# A minibinder against the ribonuclease VapC

The starting design was an 80-residue minibinder that lay with its second and third helices against a largely helical face of VapC, a bacterial ribonuclease.

Target sequence: MKAIDTNILVRFLVNDDPPQAEQVRQLFSGAERQRATYFVPLLVVLESIWVLESAYQVGRNELIEVFSDLLLLPVLEFEQREAVQAMLQTAGNDPLDLPDLLIAKSALRNGCDCIVTFDKKAARSDAFELLTP

Starting binder sequence: VDILELLESFDEENLDEVSEVFKELYREGKFPGESSFWVLQFLFNFRRYRSTGDPKYKEAMFVLADKLKAYYRRLRRAAQ

Here is the predicted structure of the unmutated complex.
Amino acid sequence: MKAIDTNILVRFLVNDDPPQAEQVRQLFSGAERQRATYFVPLLVVLESIWVLESAYQVGRNELIEVFSDLLLLPVLEFEQREAVQAMLQTAGNDPLDLPDLLIAKSALRNGCDCIVTFDKKAARSDAFELLTP
Amino acid sequence: VDILELLESFDEENLDEVSEVFKELYREGKFPGESSFWVLQFLFNFRRYRSTGDPKYKEAMFVLADKLKAYYRRLRRAAQ
């Protein structure tokens, strides 16, 4: 099984290089015909969110829908799929940035009780604990 | 819902309505094989068009709709 990096996933979605977007679509079509999958590392999910937000100005609600749709592709096998899914489900009721939600869901899935932070906004969430002097 | 009929009727006047139907059909698993990849790209451009108003995203939707039309026309011929 092969993995994809951030630029493969972003190029598939973004129409700023149509020949490369077509190459990735053909890559995924080939895998689907063979009933094979590509692995999506959790770090690639995190970086893709950041790239789409910062480089392409994709909004939070758009990102939630985009990743919800990507999770439905059988050709993609997501690392900690349940943590990614929990991030997306929680984002409807928790205004925390998507990267911070993903960090929280991944930590909790690994048996952590909370995430220690200096970020007062993040500590409004039960998942985070503010570090004070 | 007849996906080829939706695609053949797709235009600037029904862009939002057809796109919302495609979103629902995608979530129901109604796009077989490689058509699911074109629909995902189509839906990404729809979301970008709604949020930005930039016509390049609308143009991309029509290109992707043409690819989908060709795909479903092949499927219909193969089923005859």
């Amino acid at each position: 099984m092969k993995a994809i990096d951030t630029n493969i996933l972003v190029r598939f979605l973004v129409n700023d290089d149509p020949p490369q977007a077509e190459q990735v679509r053909q890559l995924f079509s080939g895998a689907e015909r063979q009933r094979a999958t590509y692995f999506v590392p959790l770090l690639v999910v995190l970086e893709s969110i950041w790239v789409l937000e910062s480089a392409y100005q994709v909004g939070r609600n758009e990102l939630i829908e985009v990743f919800s749709d990507l999770l439905l592709l059988p050709v993609l096998e997501f690392e900690q799929r349940e943590a990614v899914q929990a991030m997306l489900q929680t984002a409807g009721n928790d205004p925390l940035d998507l990267p911070d939600l993903l960090i929280a869901k991944s930590a909790l899935r690994n048996g952590c009780d909370c995430i220690v932070t200096f970020d007062k906004k993040a500590a409004r969430s039960d998942a985070f604990e503010l570090l004070t002097p | 819902v007849d996906i080829l009929e939706l695609l053949e009727s797709f235009d600037e006047e029904n862009l939002d309505e057809v796109s919302e139907v495609f979103k629902e059909l995608y979530r129901e698993g109604k796009f077989p094989g490689e058509s699911s990849f074109w629909v995902l790209q189509f839906l990404f451009n729809f979301r970008r068009y709604r949020s930005t108003g930039d016509p390049k995203y609308k143009e991309a939707m029509f290109v992707l709709a043409d690819k989908l039309k060709a795909y479903y026309r092949r499927l219909r011929r193969a089923a005859q």

Helix 3 made most of the contacts. Its F37, L40 and F44 covered a hydrophobic stretch of the target that included F12, L13, V14, F28, V66 and L73. On one side, binder K23, R27, R47 and R48 formed salt bridges along an acidic ridge made of target E62, E65 and D69. On the other, binder E34 paired with target R25.

However reasonable they look, the structures and binding effects described here were all computed, and none was measured. Each variant was compared with the parent sequence, meaning the best design up to that point.

## The acidic ridge and the hydrophobic centre

The first variant combined K23N and R48K, and it scored below the parent sequence. Binder K23 had formed a salt bridge with target E65, whereas the shorter, neutral asparagine made no lasting contact. Lysine at 48 kept the hydrogen bonds to the backbone of target Y56 and Q57 but gave up the E62 salt bridge and the packing on V58, which binder F44 now touched. A weaker hold on the ridge may explain the drop, though the two mutations could not be separated. Both were discarded.

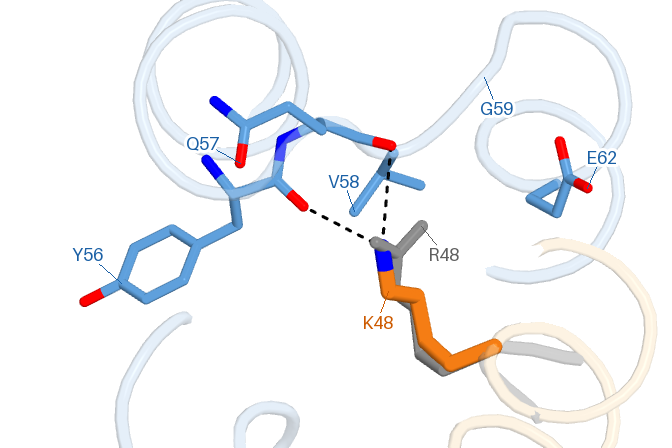
R48K near target Y56, Q57, V58 and E62, with the old side chain in gray, the new one in orange and target residues in blue. Dashes in these pictures mark polar contacts in a single prediction; a bond that most other predictions lack is treated as absent in the text.

F37K was inferior by the score and was not kept. The binder's phenylalanine had spread across target F12, R25, F28, S29, E32, L73 and V75. Lysine still reached F12, F28 and S29 and added a salt bridge to E32, but it lost R25, L73 and V75. The ion pair probably could not repay the cost of putting a charge on a largely nonpolar surface.

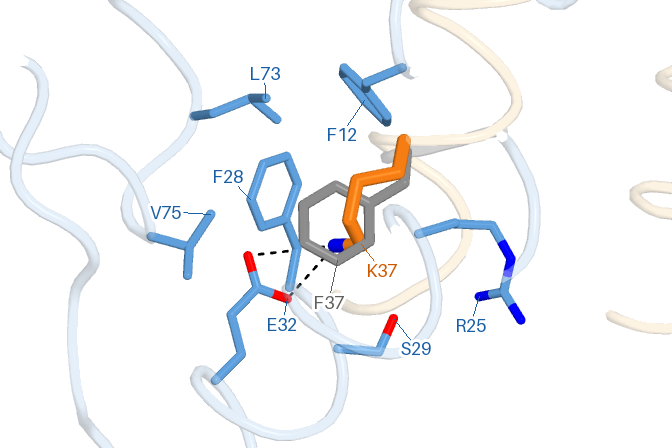
F37K among target F12, F28, S29, E32, L73 and V75.

With L40V, the design scored above the parent sequence and replaced it. Valine packed on target F12, D69 and L73, just as leucine had, so the contacts alone did not explain the gain. Possibly the smaller side chain let helix 3 settle more comfortably against the target.

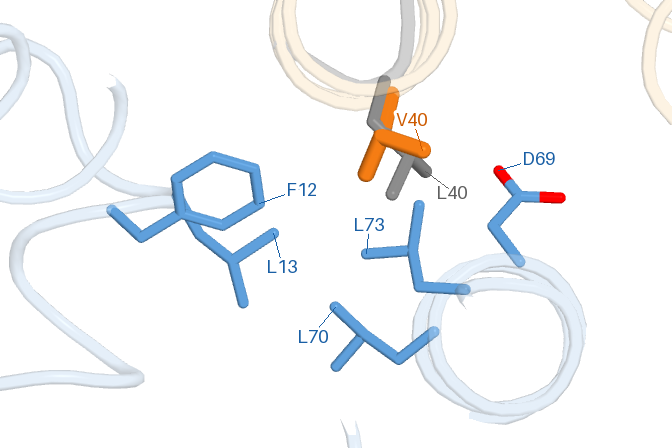
L40V beside target F12, D69 and L73.

V40R, at the same position, scored far below the new parent sequence. The binder could no longer be placed on the target with confidence, so there were no arginine contacts to interpret. A long, charged side chain was presumably hard to accommodate where valine had sat against target F12 and L73, even with acidic D69 nearby. Valine stayed.

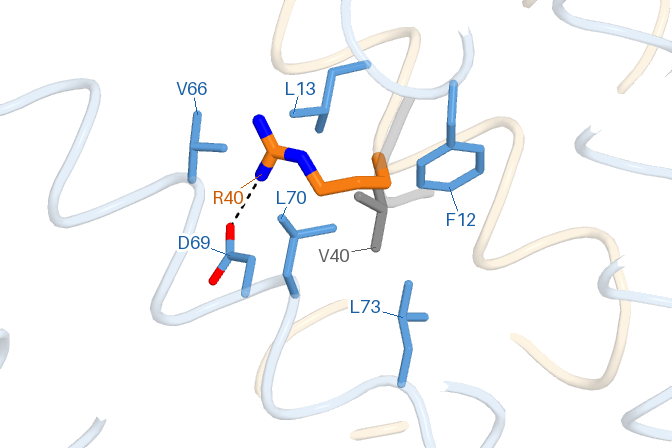
V40R with target F12, L13, V66, D69, L70 and L73.

N45V left the score essentially unchanged and was not adopted. The binder's asparagine had only grazed target N15, and valine did little more, brushing V14 and N15. Binder F44 gained packing on target L52. Position 45 seemed too peripheral for a more hydrophobic side chain to matter.

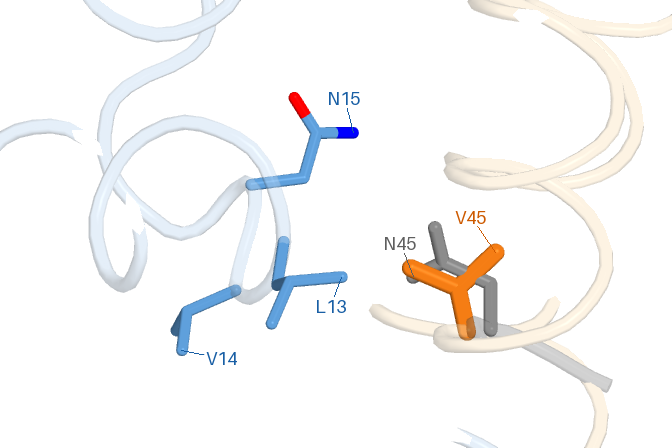
N45V next to target L13, V14 and N15.

F37L scored level with the parent sequence, which kept its phenylalanine. Leucine held on to target F12, R25, F28, S29 and L73 while letting go of E32 and V75. Elsewhere, binder E34 gained a hydrogen bond to target S29, and binder A60 packed on target N15. Taken with the lysine result, this suggested that covering the patch with an uncharged side chain mattered more than having an aromatic ring.

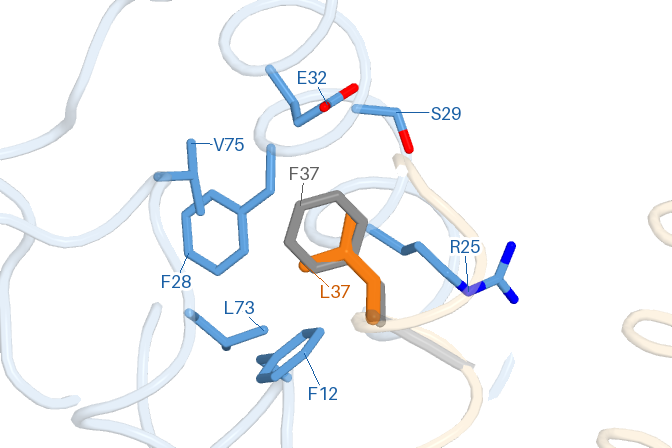
F37L against target F12, R25, F28, S29 and L73.

## The flanks of the interface

The pair E34Y and R48P was far inferior by the score, and neither was retained. Binder E34 had formed the salt bridge to target R25, while binder R48 had bonded to the Y56 backbone, packed on V58 and paired with E62. The variant had no reliable modelled position on the target. Proline lacks a backbone NH and could have distorted helix 3, but the simultaneous loss of the glutamate might also have contributed.

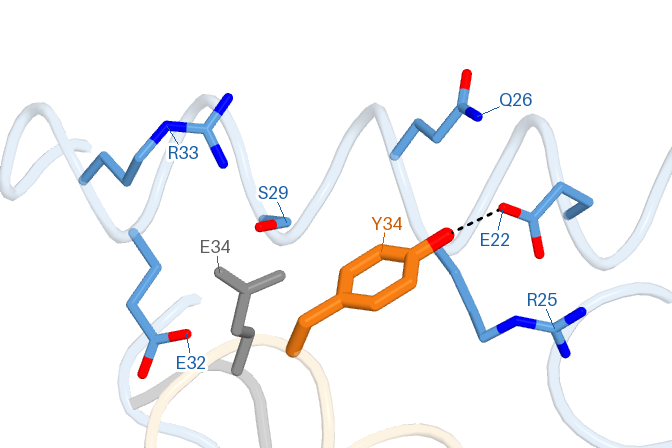
E34Y near target E22, R25, S29 and R33.

K23Q together with R47W scored below the parent sequence and was set aside. Glutamine at 23 reduced the salt bridge with target E65 to a hydrogen bond. Tryptophan at 47 still packed on target E62 and E65 but could not reproduce arginine's salt bridges to E65 and D69. Binder V40 also lost its packing on D69, while binder R48 gained a backbone hydrogen bond to E62. Either the combined loss of charge or the bulk of the indole could have been responsible.

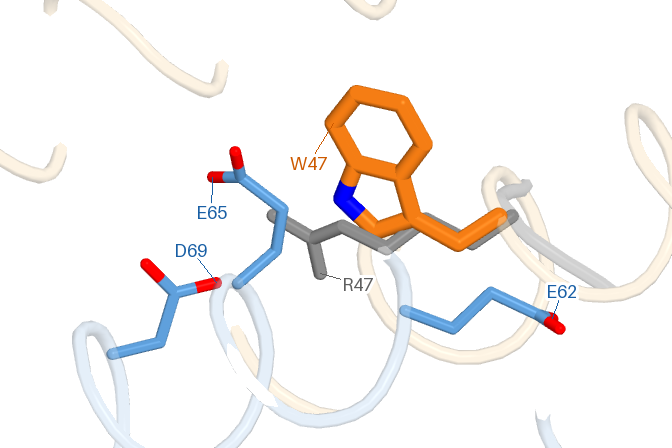
R47W facing target E62, E65 and D69.

R27E made no appreciable difference to the score and was not carried forward. This arginine on binder helix 2 had bonded to the backbone of target E65 and formed a salt bridge with D69. Glutamate instead brought a negative charge close to D69, and binder R48 gained packing on E62. Repulsion would be expected, and the contacts did not explain why the reversal was tolerated.

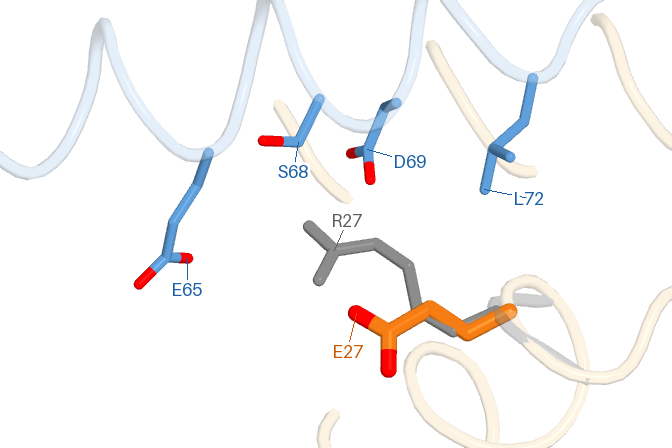
R27E close to target E65, S68, D69 and L72.

By the score, R47L was on a par with the parent sequence, so arginine remained. Leucine kept the packing on target E62 and E65 and lost the salt bridges to E65 and D69. Those ion pairs therefore appeared dispensable, at least with binder K23 and R27 still present. Their loss alone was unlikely to account for the earlier tryptophan variant.

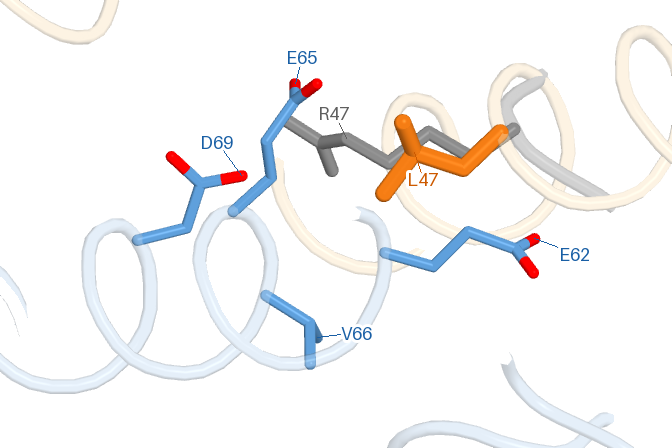
R47L alongside target E62, E65, V66 and D69.

## Around target F12 and the adjoining rim

A variant carrying K23R and F37H scored about the same as the parent sequence and did not replace it. Arginine at 23 preserved the salt bridge to target E65. Histidine at 37 packed on target F12, F28 and E32 and hydrogen-bonded to S29, as binder E34 now did too, but it lost R25, L73 and V75. The new polar contacts may have offset the reduced coverage, although histidine was not tested alone.

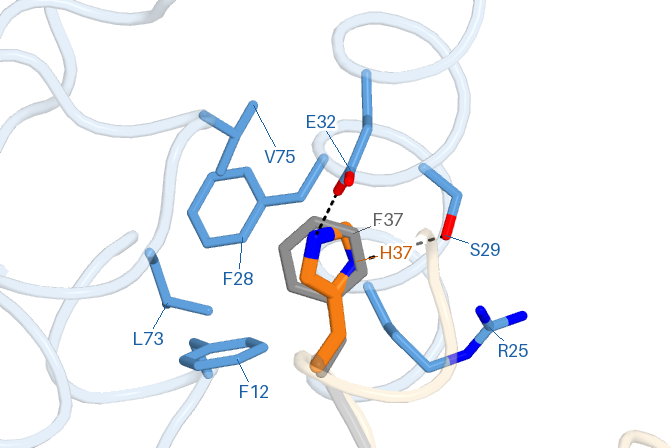
F37H among target F12, F28, S29 and E32.

When R27E was combined with V40L, the result was inferior by the score, and both were dropped. Glutamate again exchanged the arginine's contacts for a like charge beside target D69. Leucine packed on target F12, D69 and L73, as valine had, and also reached L70. Because R27E alone had been neutral and leucine had already scored below valine, the reversion at 40 was the likelier cause. Touching more of the target did not necessarily mean fitting it better.

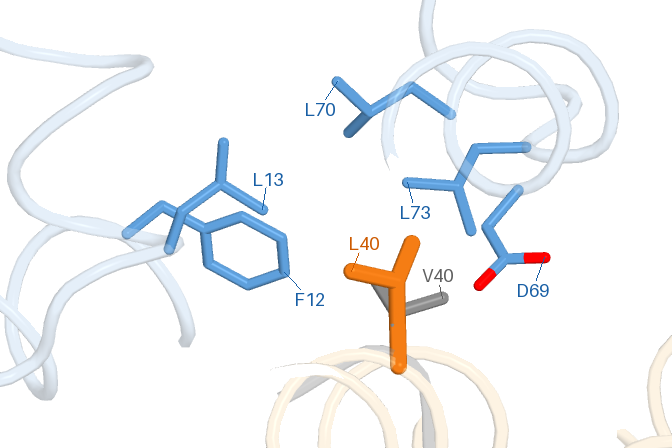
V40L with target F12, D69, L70 and L73.

F37Y scored much as the parent sequence did and was not taken up. Tyrosine preserved all of phenylalanine's packing and added hydrogen bonds to target E32 and the V75 backbone. Binder Q41 gained a bond to the backbone of target A21 and packing on R25, while binder E34 lost its salt bridge to R25. These changes may have cancelled, and new hydrogen bonds often gain little when they merely replace bonds to water.

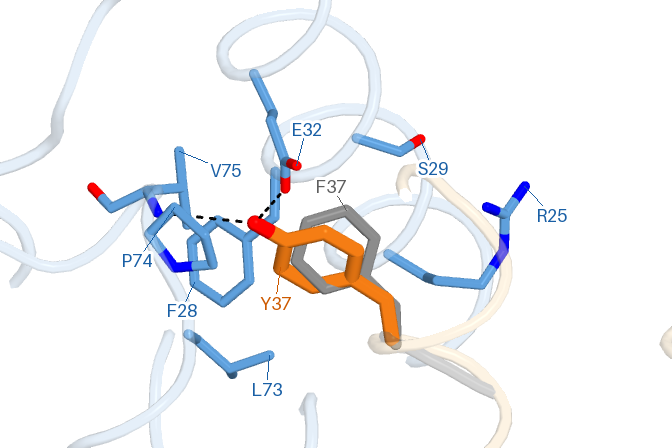
F37Y beside target F28, E32, L73 and V75.

For G33P the score barely moved, and glycine was retained. In the binder loop before helix 3, glycine had scarcely reached target E32, whereas proline packed against it. Binder E34 lost its salt bridge to target R25, and packing on target E62 passed from binder R47 to R48. The loop accepted a more rigid residue with no evident benefit.

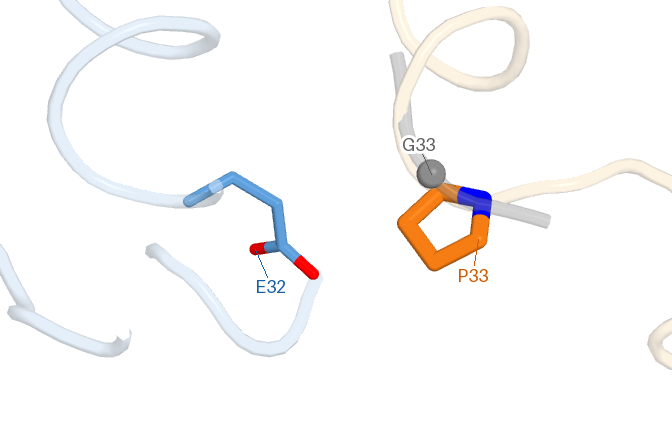
G33P next to target E32.

On its own, K23Q scored neither clearly above nor below the parent sequence, and lysine stayed. The salt bridge to target E65 dwindled to a glancing contact, so that pairing seemed to contribute little by itself. The earlier decline with K23Q and R47W thus pointed to the tryptophan, or to the two mutations acting together.

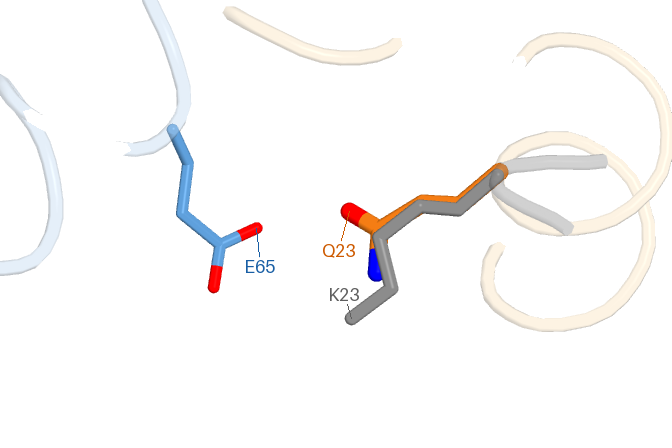
K23Q near target E65.

Q41R was about even with the parent sequence by the score and was not kept. The binder's glutamine had packed on target F12 and bonded to its backbone. Arginine did both and made the same kinds of contact with target A21, while binder R48 again took over the E62 packing from R47. The preserved grip on F12 may have mattered more than the extra reach.

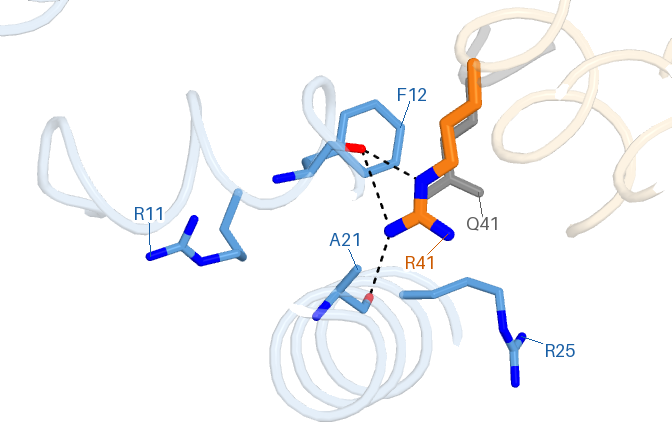
Q41R with target R11, F12, A21 and R25.

## The two ends of the helix 3 contact

S36R and R47Y, introduced together, were superior by the score and gave a new parent sequence. Serine at 36 had hardly touched target L73, whereas arginine formed a salt bridge with target E32 and packed on P74. Tyrosine at 47 gave up the salt bridges but kept the packing on target E62 and E65, extended it to V66 and hydrogen-bonded to D69. Binder E34 also gained a bond to target S29. Both new side chains plausibly suited their surroundings, but neither was tested alone, so the gain belonged to the pair.

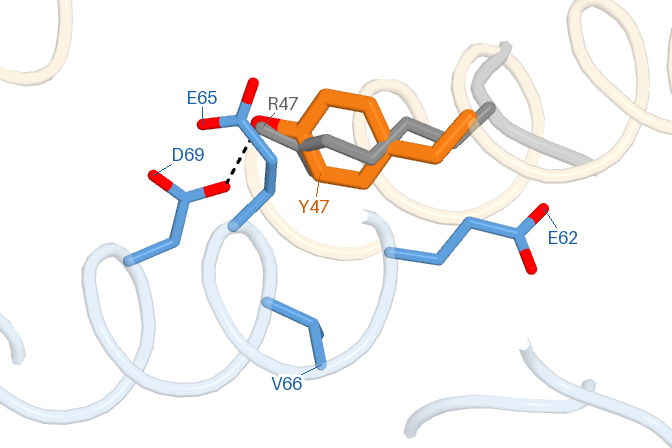
R47Y against target E62, E65, V66 and D69.

Adding F37L and S51R produced a variant that scored alongside this parent sequence without displacing it. Leucine again kept the central packing and lost target E32 and V75. Arginine at 51 turned serine's hydrogen bond with target E62 into a salt bridge, packed on G59 and E62, and bonded to the Q57 backbone. Binder R48 also gained a backbone hydrogen bond to E62. As F37L had been neutral earlier, the added contacts at this edge probably contributed little.

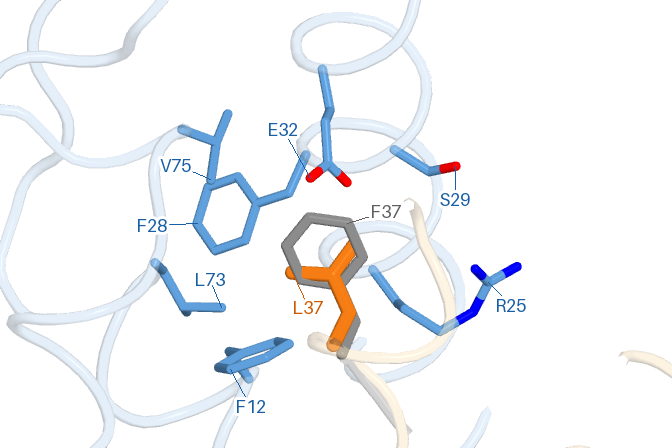
F37L over target F12, R25, F28, S29 and L73.

## What the VapC surface favored

The best design carried S36R, L40V and R47Y. It scored far above the starting design, and its interface was predicted with confidence.

Final binder sequence: VDILELLESFDEENLDEVSEVFKELYREGKFPGESRFWVVQFLFNFYRYRSTGDPKYKEAMFVLADKLKAYYRRLRRAAQ

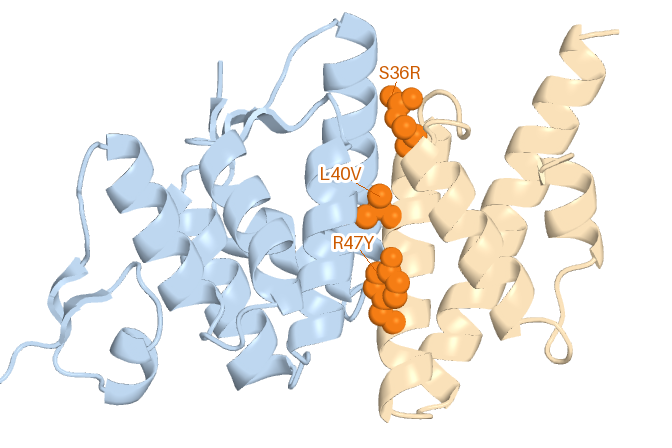
The final complex, with the target in pale blue, the binder in pale orange and the side chains that differ from the start as orange spheres.

The predictions favored a hydrophobic centre on binder helix 3, with a compact valine at 40 against target F12 and L73. Position 37 suited phenylalanine but also accepted leucine, tyrosine and, alongside K23R, histidine. Glutamine or arginine at 41 bonded to the target's F12 backbone. Binder Y26, W38 and F44 supplied further packing, though they were never varied.

Around that centre, the predictions favored arginine at 36, reaching target E32, together with tyrosine at 47, lying along the acidic ridge. Binder E34 and R48 are sensible to keep, although the evidence for each came only from double mutations. The salt bridges from binder positions 23, 27 and 47 could each be given up without a clear predicted cost.

The changes to avoid were lysine at 37, leucine and especially arginine at 40, and the pairs K23N with R48K, K23Q with R47W, and E34Y with R48P. Extra contacts at the rim often left predicted binding unchanged, while the fit of a single side chain at the centre could shift it greatly.